Biochemist: The target is an autophagy-related protein from Pentapetalae: MAKSSFKLEHPLERRQAEASRIREKYPDRIPVIVEKAERSDVPDIDKKKYLVPADLTVGQFVYVVRKRIKLSAEKAIFVFVKNTLPPTAAMMSAIYEENKDEDGFLYMTYSGENTFGLLH

The starting binder is a nanobody: EVQLVESGGGLVQAGGSLRLSCAASGFTASDAIMDWYRQAPGKQRVVVATIFPDDLTVYSNSVKGRFTISRDNAKNTVYLQMNSLKPEDTAVYYCAAQDTFTWIGAVAYWGQGTQVTVSS

Folding the sequences together gives this model.
């Protein structure tokens, strides 16, 4: 069971180089990779790579993700960092500093279910 | 050919207001994610406001509550209403159209910029 298709498709050195390049070009933004949880039946996201303003809140970013998935208003979405739901009021910059990967990206997983403890 | 032409900058006293305009040509601005950036002397260019095609707006914390991004689709023009201006808002302001082909948040086209100077 794959943890991240982006990590499987790209070796670490290339991911680190891209993260460094994009951080240099956009120092006011955080590079985020958004992926669907393998077991979720919500729609696939059309774009997985996001340059997020550093002072955007988690809740504001989740709303952007909902719009990209085109999820109906009555359906829930849960966005995880390292299998944990981050506080919606937290700033994305704080989430990034605490949770960035060794490659320099922040990885976020979305699901239609709040089942973070059951991921393989 | 895509062009972004900013106008409306100038000298204003602290506490004053200015409205910046960004006339877009060569594409439909209402279909794009549009940003306002600013670059203060000796500082990096940073995003201050973003408007999405569905009129979702996002602001940096430094301008939230004081600045308003908006759009007039009939004129293919994006605006930044700047109220309660402070000397710290002194900068060259740039309109930007995002390139969402690879990264959401990346910029495809920049305007030439308009100077805003806020005196005490």
């Amino acid at each position: 069971m794959a943890k991240s298709s982006f990590k499987l498709e790209h070796p670490l050195e290339r991911r680190q180089a891209e993260a460094s390049r994009i951080r240099e070009k956009y120092p006011d933004r955080i590079p985020v990779i958004v992926e669907k949880a393998e077991r979720s039946d919500v729609p696939d996201i059309d774009k997985k790579k996001y340059l997020v303003p550093a002072d955007l809140t988690v809740g504001q970013f989740v709303y952007v993700v909902r719009k990209r998935i085109k999820l109906s208003a009555e359906k829930a979405i849960f966005v995880f960092v390292k299998n944990t739901l981050p506080p919606t009021a937290a700033m994305m910059s704080a989430i990034y500093e605490e949770n960035k990967d060794e490659d320099g990206f922040l990885y976020m997983t979305y699901s239609g279910e709040n089942t973070f403890g059951l991921l393989h | 050919e895509v062009q972004l032409v900013e106008s409306g900058g100038g000298l204003v006293q602290a506490g004053g207001s200015l409205r910046l305009s960004c006339a877009a040509s060569g594409f439909t601005a209402s279909d794009a994610i549009m940003d306002w950036y600013r670059q203060a002397p000796g500082k990096q260019r940073v995003v201050v406001a973003t408007i999405f095609p569905d009129d979702l707006t996002v602001y940096s914390n430094s301008v939230k509550g004081r600045f308003t991004i908006s759009r007039d689709n009939a004129k293919n023009t994006v605006y930044l209403q700047m109220n309660s201006l402070k000397p710290e808002d002194t900068a060259v302001y740039y309109c930007a159209a995002q390139d969402t082909f690879t990264w959401i948040g990346a910029v495809a086209y920049w305007g030439q910029g308009t100077q805003v100077t806020v005196s005490s």

Where do they meet?

Structural biologist: Every structure and outcome here is a prediction, with no binding measurements behind it. Numbering runs sequentially along each chain, not by an antibody scheme. In the binder's CDR3, Trp103 sits among target Ile22, Leu51 and Phe105, while Ile104 pairs its backbone with target Lys49 and Leu51. CDR2 faces target Leu56, Tyr63 and Val64, and binder Asp35 forms a salt bridge with target Arg29.

Biochemist: With that as the baseline, what does the binder replacement Pro53→Thr do?

Structural biologist: It comes out far ahead in the prediction and becomes the baseline. Neither residue at this CDR2 position holds a target contact, though binder Trp103 gains packing against target Glu18. Removing proline may relax the loop.

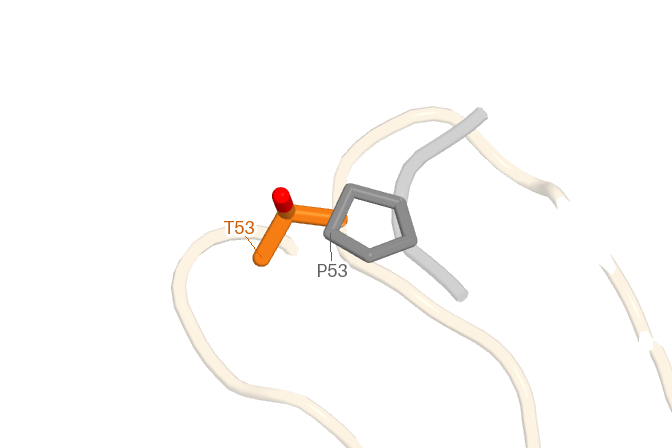
Pro53→Thr, with the old side chain gray and the new orange; target residues, otherwise blue, are too distant to draw. These views use one predicted model apiece and draw its polar contacts as dashes; some don't hold up in repeat predictions, and the text doesn't count them.

Biochemist: And Trp103→Phe?

Structural biologist: That design falls far behind in the prediction. Tryptophan fills a largely hydrophobic pocket and hydrogen-bonds to target Glu18. Phenylalanine is smaller and cannot donate that bond, a plausible cause, although the design has no reliable placement.

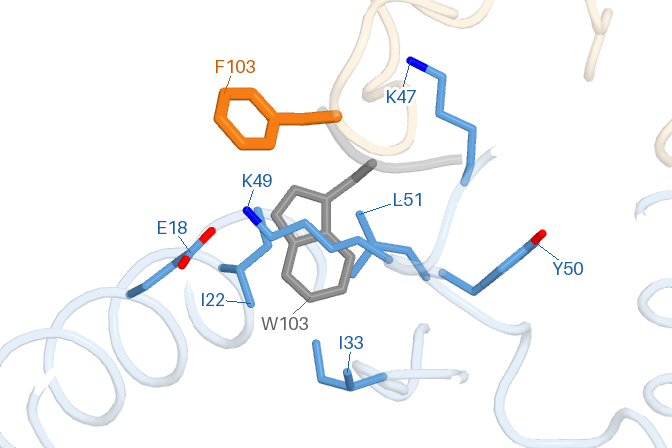
Trp103→Phe laid onto the earlier pose, near target Glu18, Ile22 and Leu51.

Biochemist: What about Phe52→Ile in CDR2?

Structural biologist: The prediction puts it far behind. Phenylalanine rests against target Val64; with isoleucine, the binder's position is uncertain. A branched side chain may substitute poorly for the flat ring.

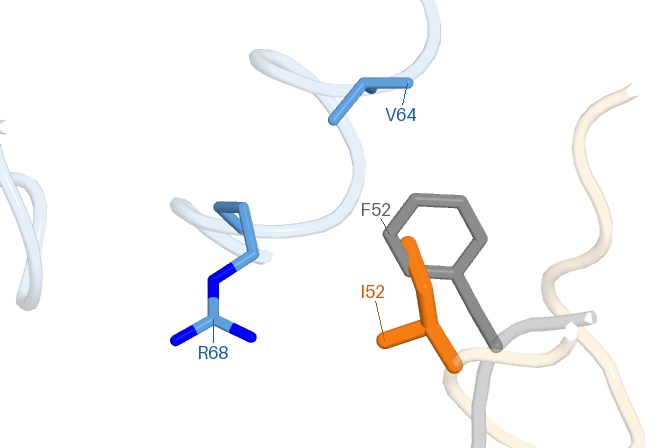
Phe52→Ile beside target Val64 and Arg68.

Biochemist: Ala29→Phe together with Phe101→Ser?

Structural biologist: The pair comes out ahead in the prediction, and both carry forward. Position 29, in CDR1, makes no lasting contact either way. Phe101 has a backbone hydrogen bond to target Lys47, which serine only grazes. Binder Val107 gains packing against target Tyr26, while binder Phe52 loosens from target Val64. These contacts don't clearly explain the gain.

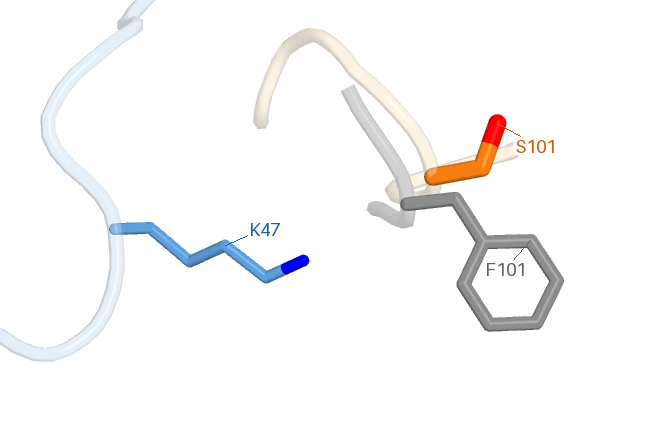
Phe101→Ser beside target Lys47.

Biochemist: How about Tyr59→Glu, Thr102→Trp and Trp103→Gln?

Structural biologist: Far behind in the prediction, with no dependable pose. Tyr59 only skims target Leu56 and Gln60, and Thr102 skims target Lys49. Losing the pocket-filling ring at 103 is therefore my main suspect, though the replacements aren't separated.

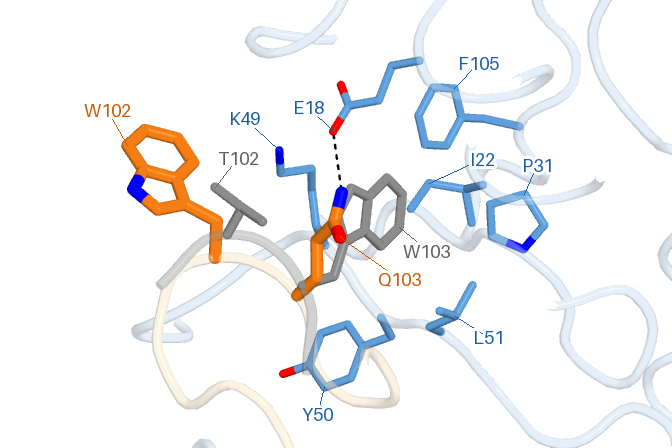
Trp103→Gln and Thr102→Trp, with target Glu18, Ile22, Lys49 and Phe105.

Biochemist: What does Gln98→Asp do in CDR3?

Structural biologist: It lands far behind in the prediction. Glutamine just reaches target Arg29, so an acid might seem attractive, yet no convincing complex emerges. That faint contact leaves the loss unexplained.

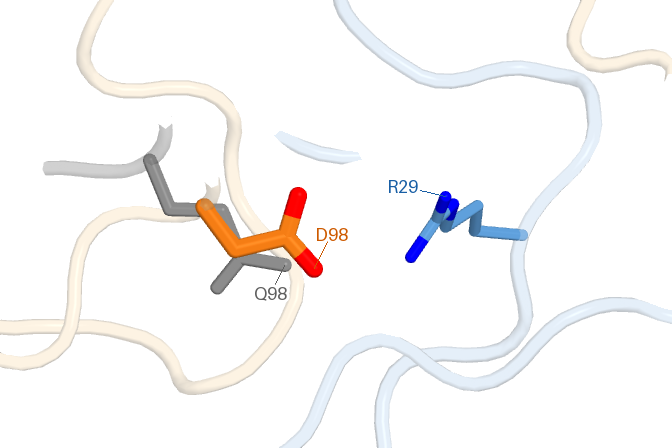
Gln98→Asp beside target Arg29.

Biochemist: And Thr102→Ile with Trp103→Leu?

Structural biologist: This design also ends far behind in the prediction, and its contacts can't be assigned. Leucine is hydrophobic but lacks tryptophan's broad ring and its donor for target Glu18. Hydrophobicity alone probably isn't enough, although Ile102 may contribute.

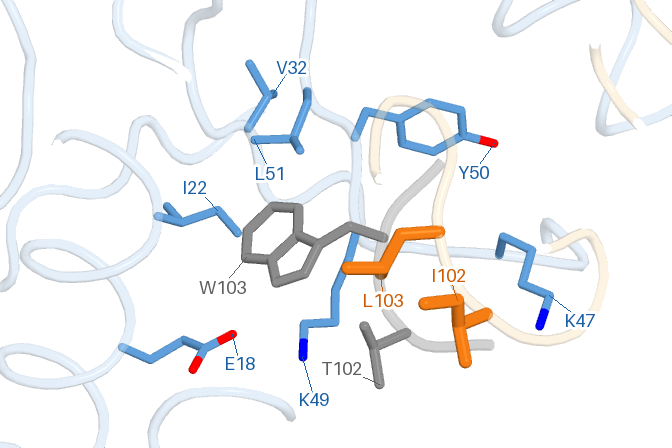
Trp103→Leu and Thr102→Ile laid onto the earlier pose, near target Glu18, Ile22 and Lys49.

Biochemist: Back in CDR2, Phe52→Gln and Leu56→Glu?

Structural biologist: Together they come out far behind in the prediction. Gln52 loses the ring's light contact with target Val64 and Arg68. Binder Leu56 lies against target Tyr63, Val64 and Lys67; glutamate gives up Val64 but hydrogen-bonds to Tyr63. Binder Asp54 gains a salt bridge to target Lys67, while binder Val58 and Val107 lose packing. The polar gains apparently don't repay the hydrophobic losses.

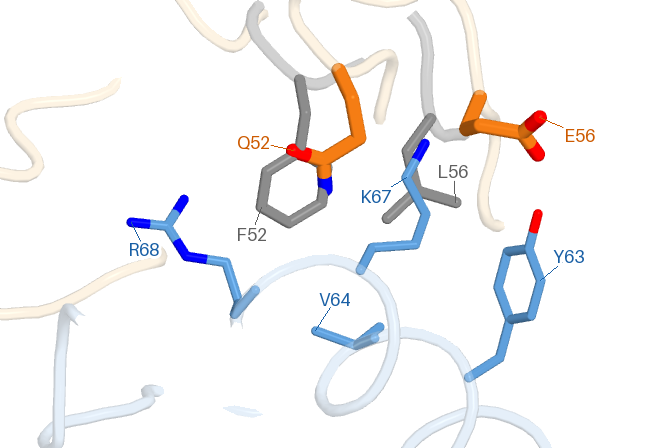
Leu56→Glu and Phe52→Gln, with target Tyr63, Val64, Lys67 and Arg68.

Biochemist: Phe52→Leu with Ala106→Lys?

Structural biologist: The prediction leaves that far behind the baseline. Leu52 finds no stable contact. Lys106 leans on target Tyr26 as alanine does, but neighbouring Val107 stops packing there. Either replacement could be responsible, though the result fits a preference for phenylalanine at 52.

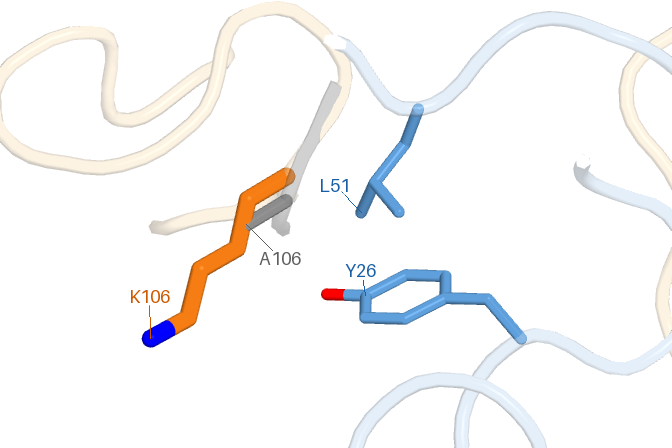
Ala106→Lys near target Tyr26 and Leu51.

Biochemist: What about Ala32→Tyr, Thr102→Pro and Val107→Pro?

Structural biologist: They finish far behind in the prediction, for no reason the contacts show. Position 32 stays clear of the target, 102 still grazes target Lys49, and 107 keeps its packing and backbone bond with target Tyr26. The prolines may strain CDR3.

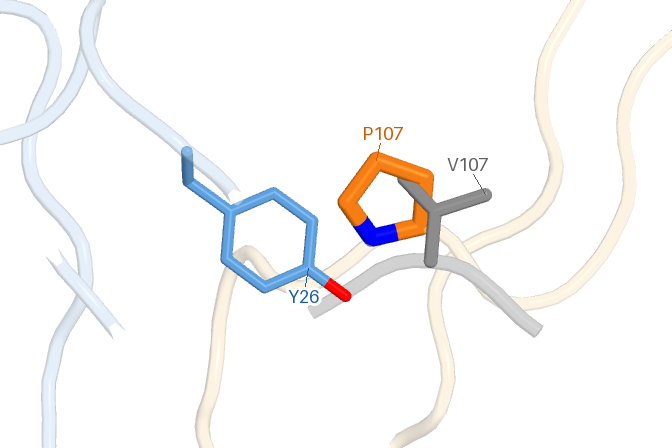
Val107→Pro beside target Tyr26.

Biochemist: And Leu56→Tyr, Val58→Tyr and Trp103→Tyr?

Structural biologist: This design comes out ahead in the prediction and becomes the baseline. Tyr56 keeps only target Tyr63 among leucine's partners. Where valine meets target Leu56, Tyr58 also covers target Pro53 and Asp55, hydrogen-bonding to the latter. Tyr103 reaches less of the pocket but preserves the bond to target Glu18, which phenylalanine cannot make. Binder Phe52 again packs against target Val64, and binder Asp54 gains a hydrogen bond to target Tyr63 and a salt bridge to Lys67. No single replacement can take the credit.

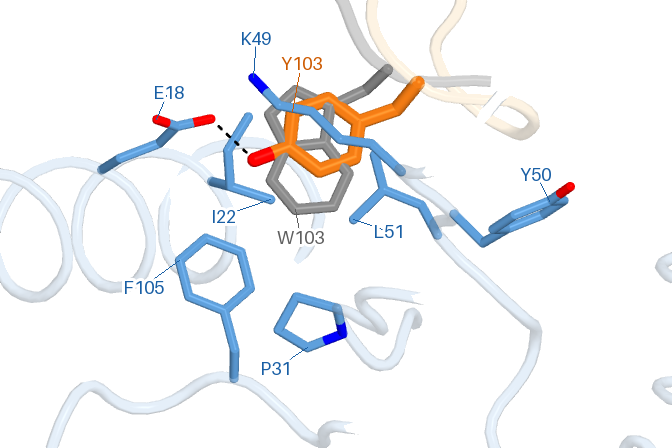
Trp103→Tyr among target Glu18, Ile22, Leu51 and Phe105.

Biochemist: What happens with Asp54→Ile, Ala106→Glu and Val107→Trp?

Structural biologist: The design drops far behind in the prediction, and the binder shifts. Ile54 loses aspartate's polar links. Positions 106 and 107 leave target Tyr26: Glu106 pairs with target Lys25, and Trp107 enters the pocket that Tyr103 fills in the baseline. CDR1 gains contacts, but packing against target Pro27, Pro53 and Leu56 is lost. A competing aromatic may pull CDR3 out of register.

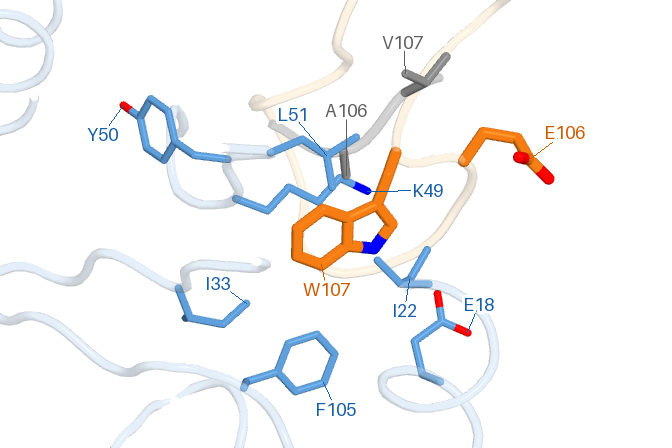
Val107→Trp and Ala106→Glu, with the old binder laid onto the new pose, near target Glu18, Lys49 and Phe105.

Biochemist: Tyr103→Trp with Val107→Ile?

Structural biologist: About level in the prediction, so the baseline stays. Tryptophan keeps the bond to target Glu18 and adds packing against target Pro31, while isoleucine holds target Tyr26 as valine does. Either donor-bearing ring seems to suit the pocket.

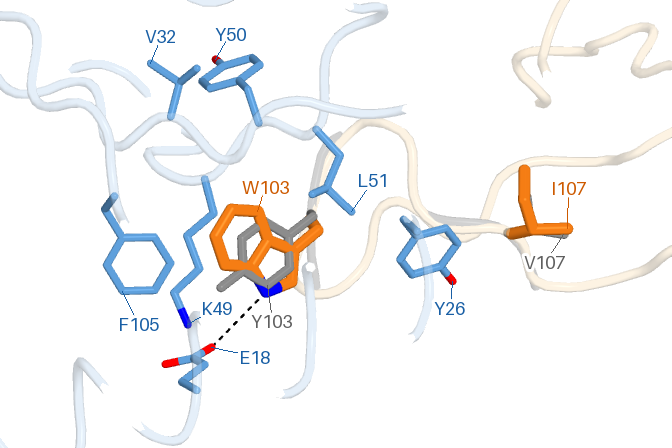
Tyr103→Trp and Val107→Ile, with target Glu18, Tyr26 and Leu51.

Biochemist: Ala32→Tyr with Ala106→Ser?

Structural biologist: The prediction is essentially unchanged, and neither is kept. Position 32 still has no settled contact, and serine sits against target Tyr26 like alanine. Tolerance of Tyr32 here points toward the prolines in the earlier loss.

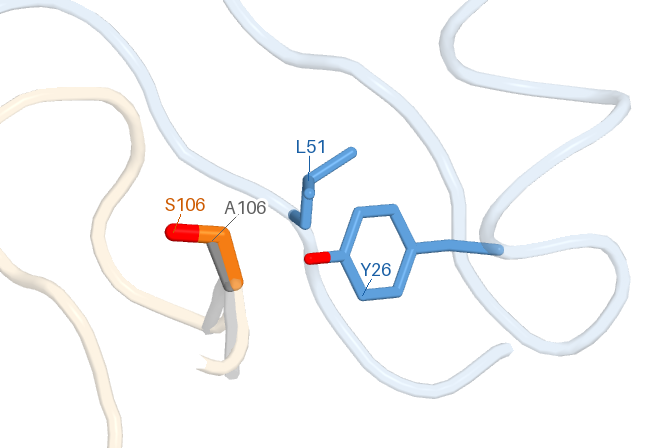
Ala106→Ser near target Tyr26 and Leu51.

Biochemist: How about Tyr58→Trp, Ser101→Arg and Tyr103→Trp?

Structural biologist: They roughly tie with the baseline in the prediction and aren't carried forward. Trp58 covers the same patch without hydrogen-bonding to target Asp55. Arg101, like serine, hardly reaches target Lys47, and Trp103 again fills the pocket. Preserved packing may explain the tie.

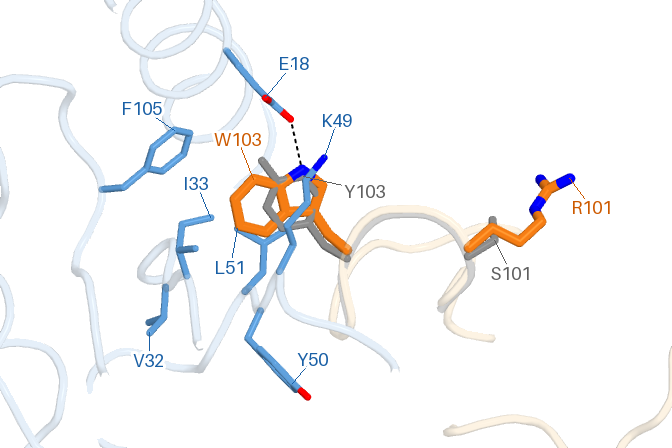
Tyr103→Trp and Ser101→Arg, with target Glu18, Lys49 and Phe105.

Biochemist: And Tyr58→Gln alone?

Structural biologist: It comes out about even in the prediction, so tyrosine stays. Glutamine retains target Leu56 but loses target Pro53 and Asp55, and binder Asp54 loses its bond to target Tyr63. Those extra contacts therefore seem dispensable.

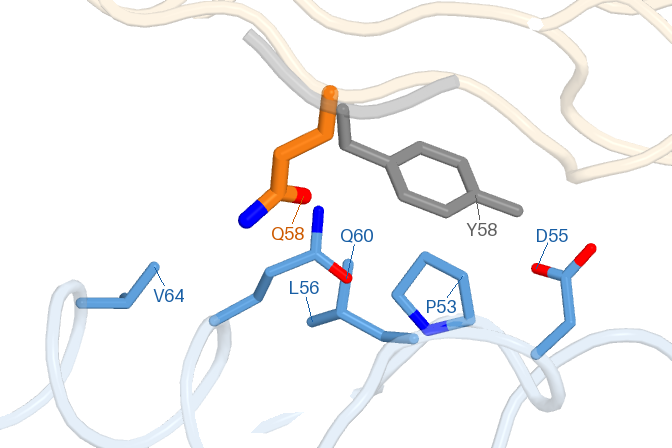
Tyr58→Gln near target Pro53, Asp55 and Leu56.

Biochemist: Which design is best overall?

Structural biologist: The one carrying Ala29→Phe, Pro53→Thr, Leu56→Tyr, Val58→Tyr, Phe101→Ser and Trp103→Tyr, far ahead of the start in the prediction: EVQLVESGGGLVQAGGSLRLSCAASGFTFSDAIMDWYRQAPGKQRVVVATIFTDDYTYYSNSVKGRFTISRDNAKNTVYLQMNSLKPEDTAVYYCAAQDTSTYIGAVAYWGQGTQVTVSS

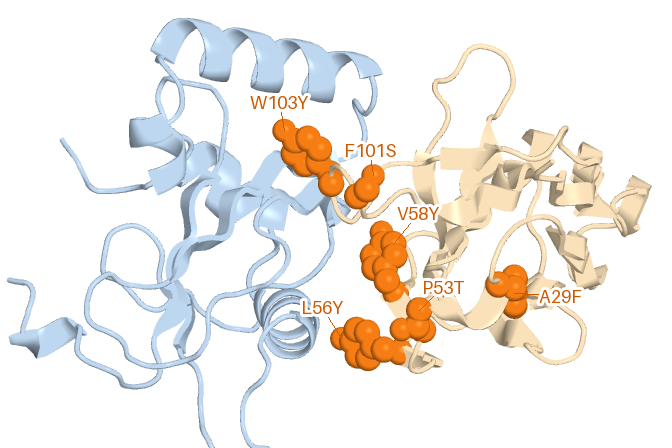
The final complex, with the target pale blue, the binder pale orange and side chains differing from the start as orange spheres.

Biochemist: So what does this target want from a binder?

Structural biologist: The predictions favor tryptophan or tyrosine at binder 103, filling the pocket while hydrogen-bonding to target Glu18. They favor phenylalanine at 52 and threonine over proline at 53. The leading designs keep a small residue at 106, valine or isoleucine at 107, and Asp54 and Tyr56 facing the target's Tyr63 helix. Binder Ile104's strand pairing and Asp35's salt bridge persist, though neither position is varied, while 58 and 101 accept quite different side chains.

The predictions argue against removing the ring or donor at 103, or putting aspartate at 98. Less certainly, since these come in combinations, they disfavor prolines at 102 and 107, and a tryptophan at 107 that competes for the pocket.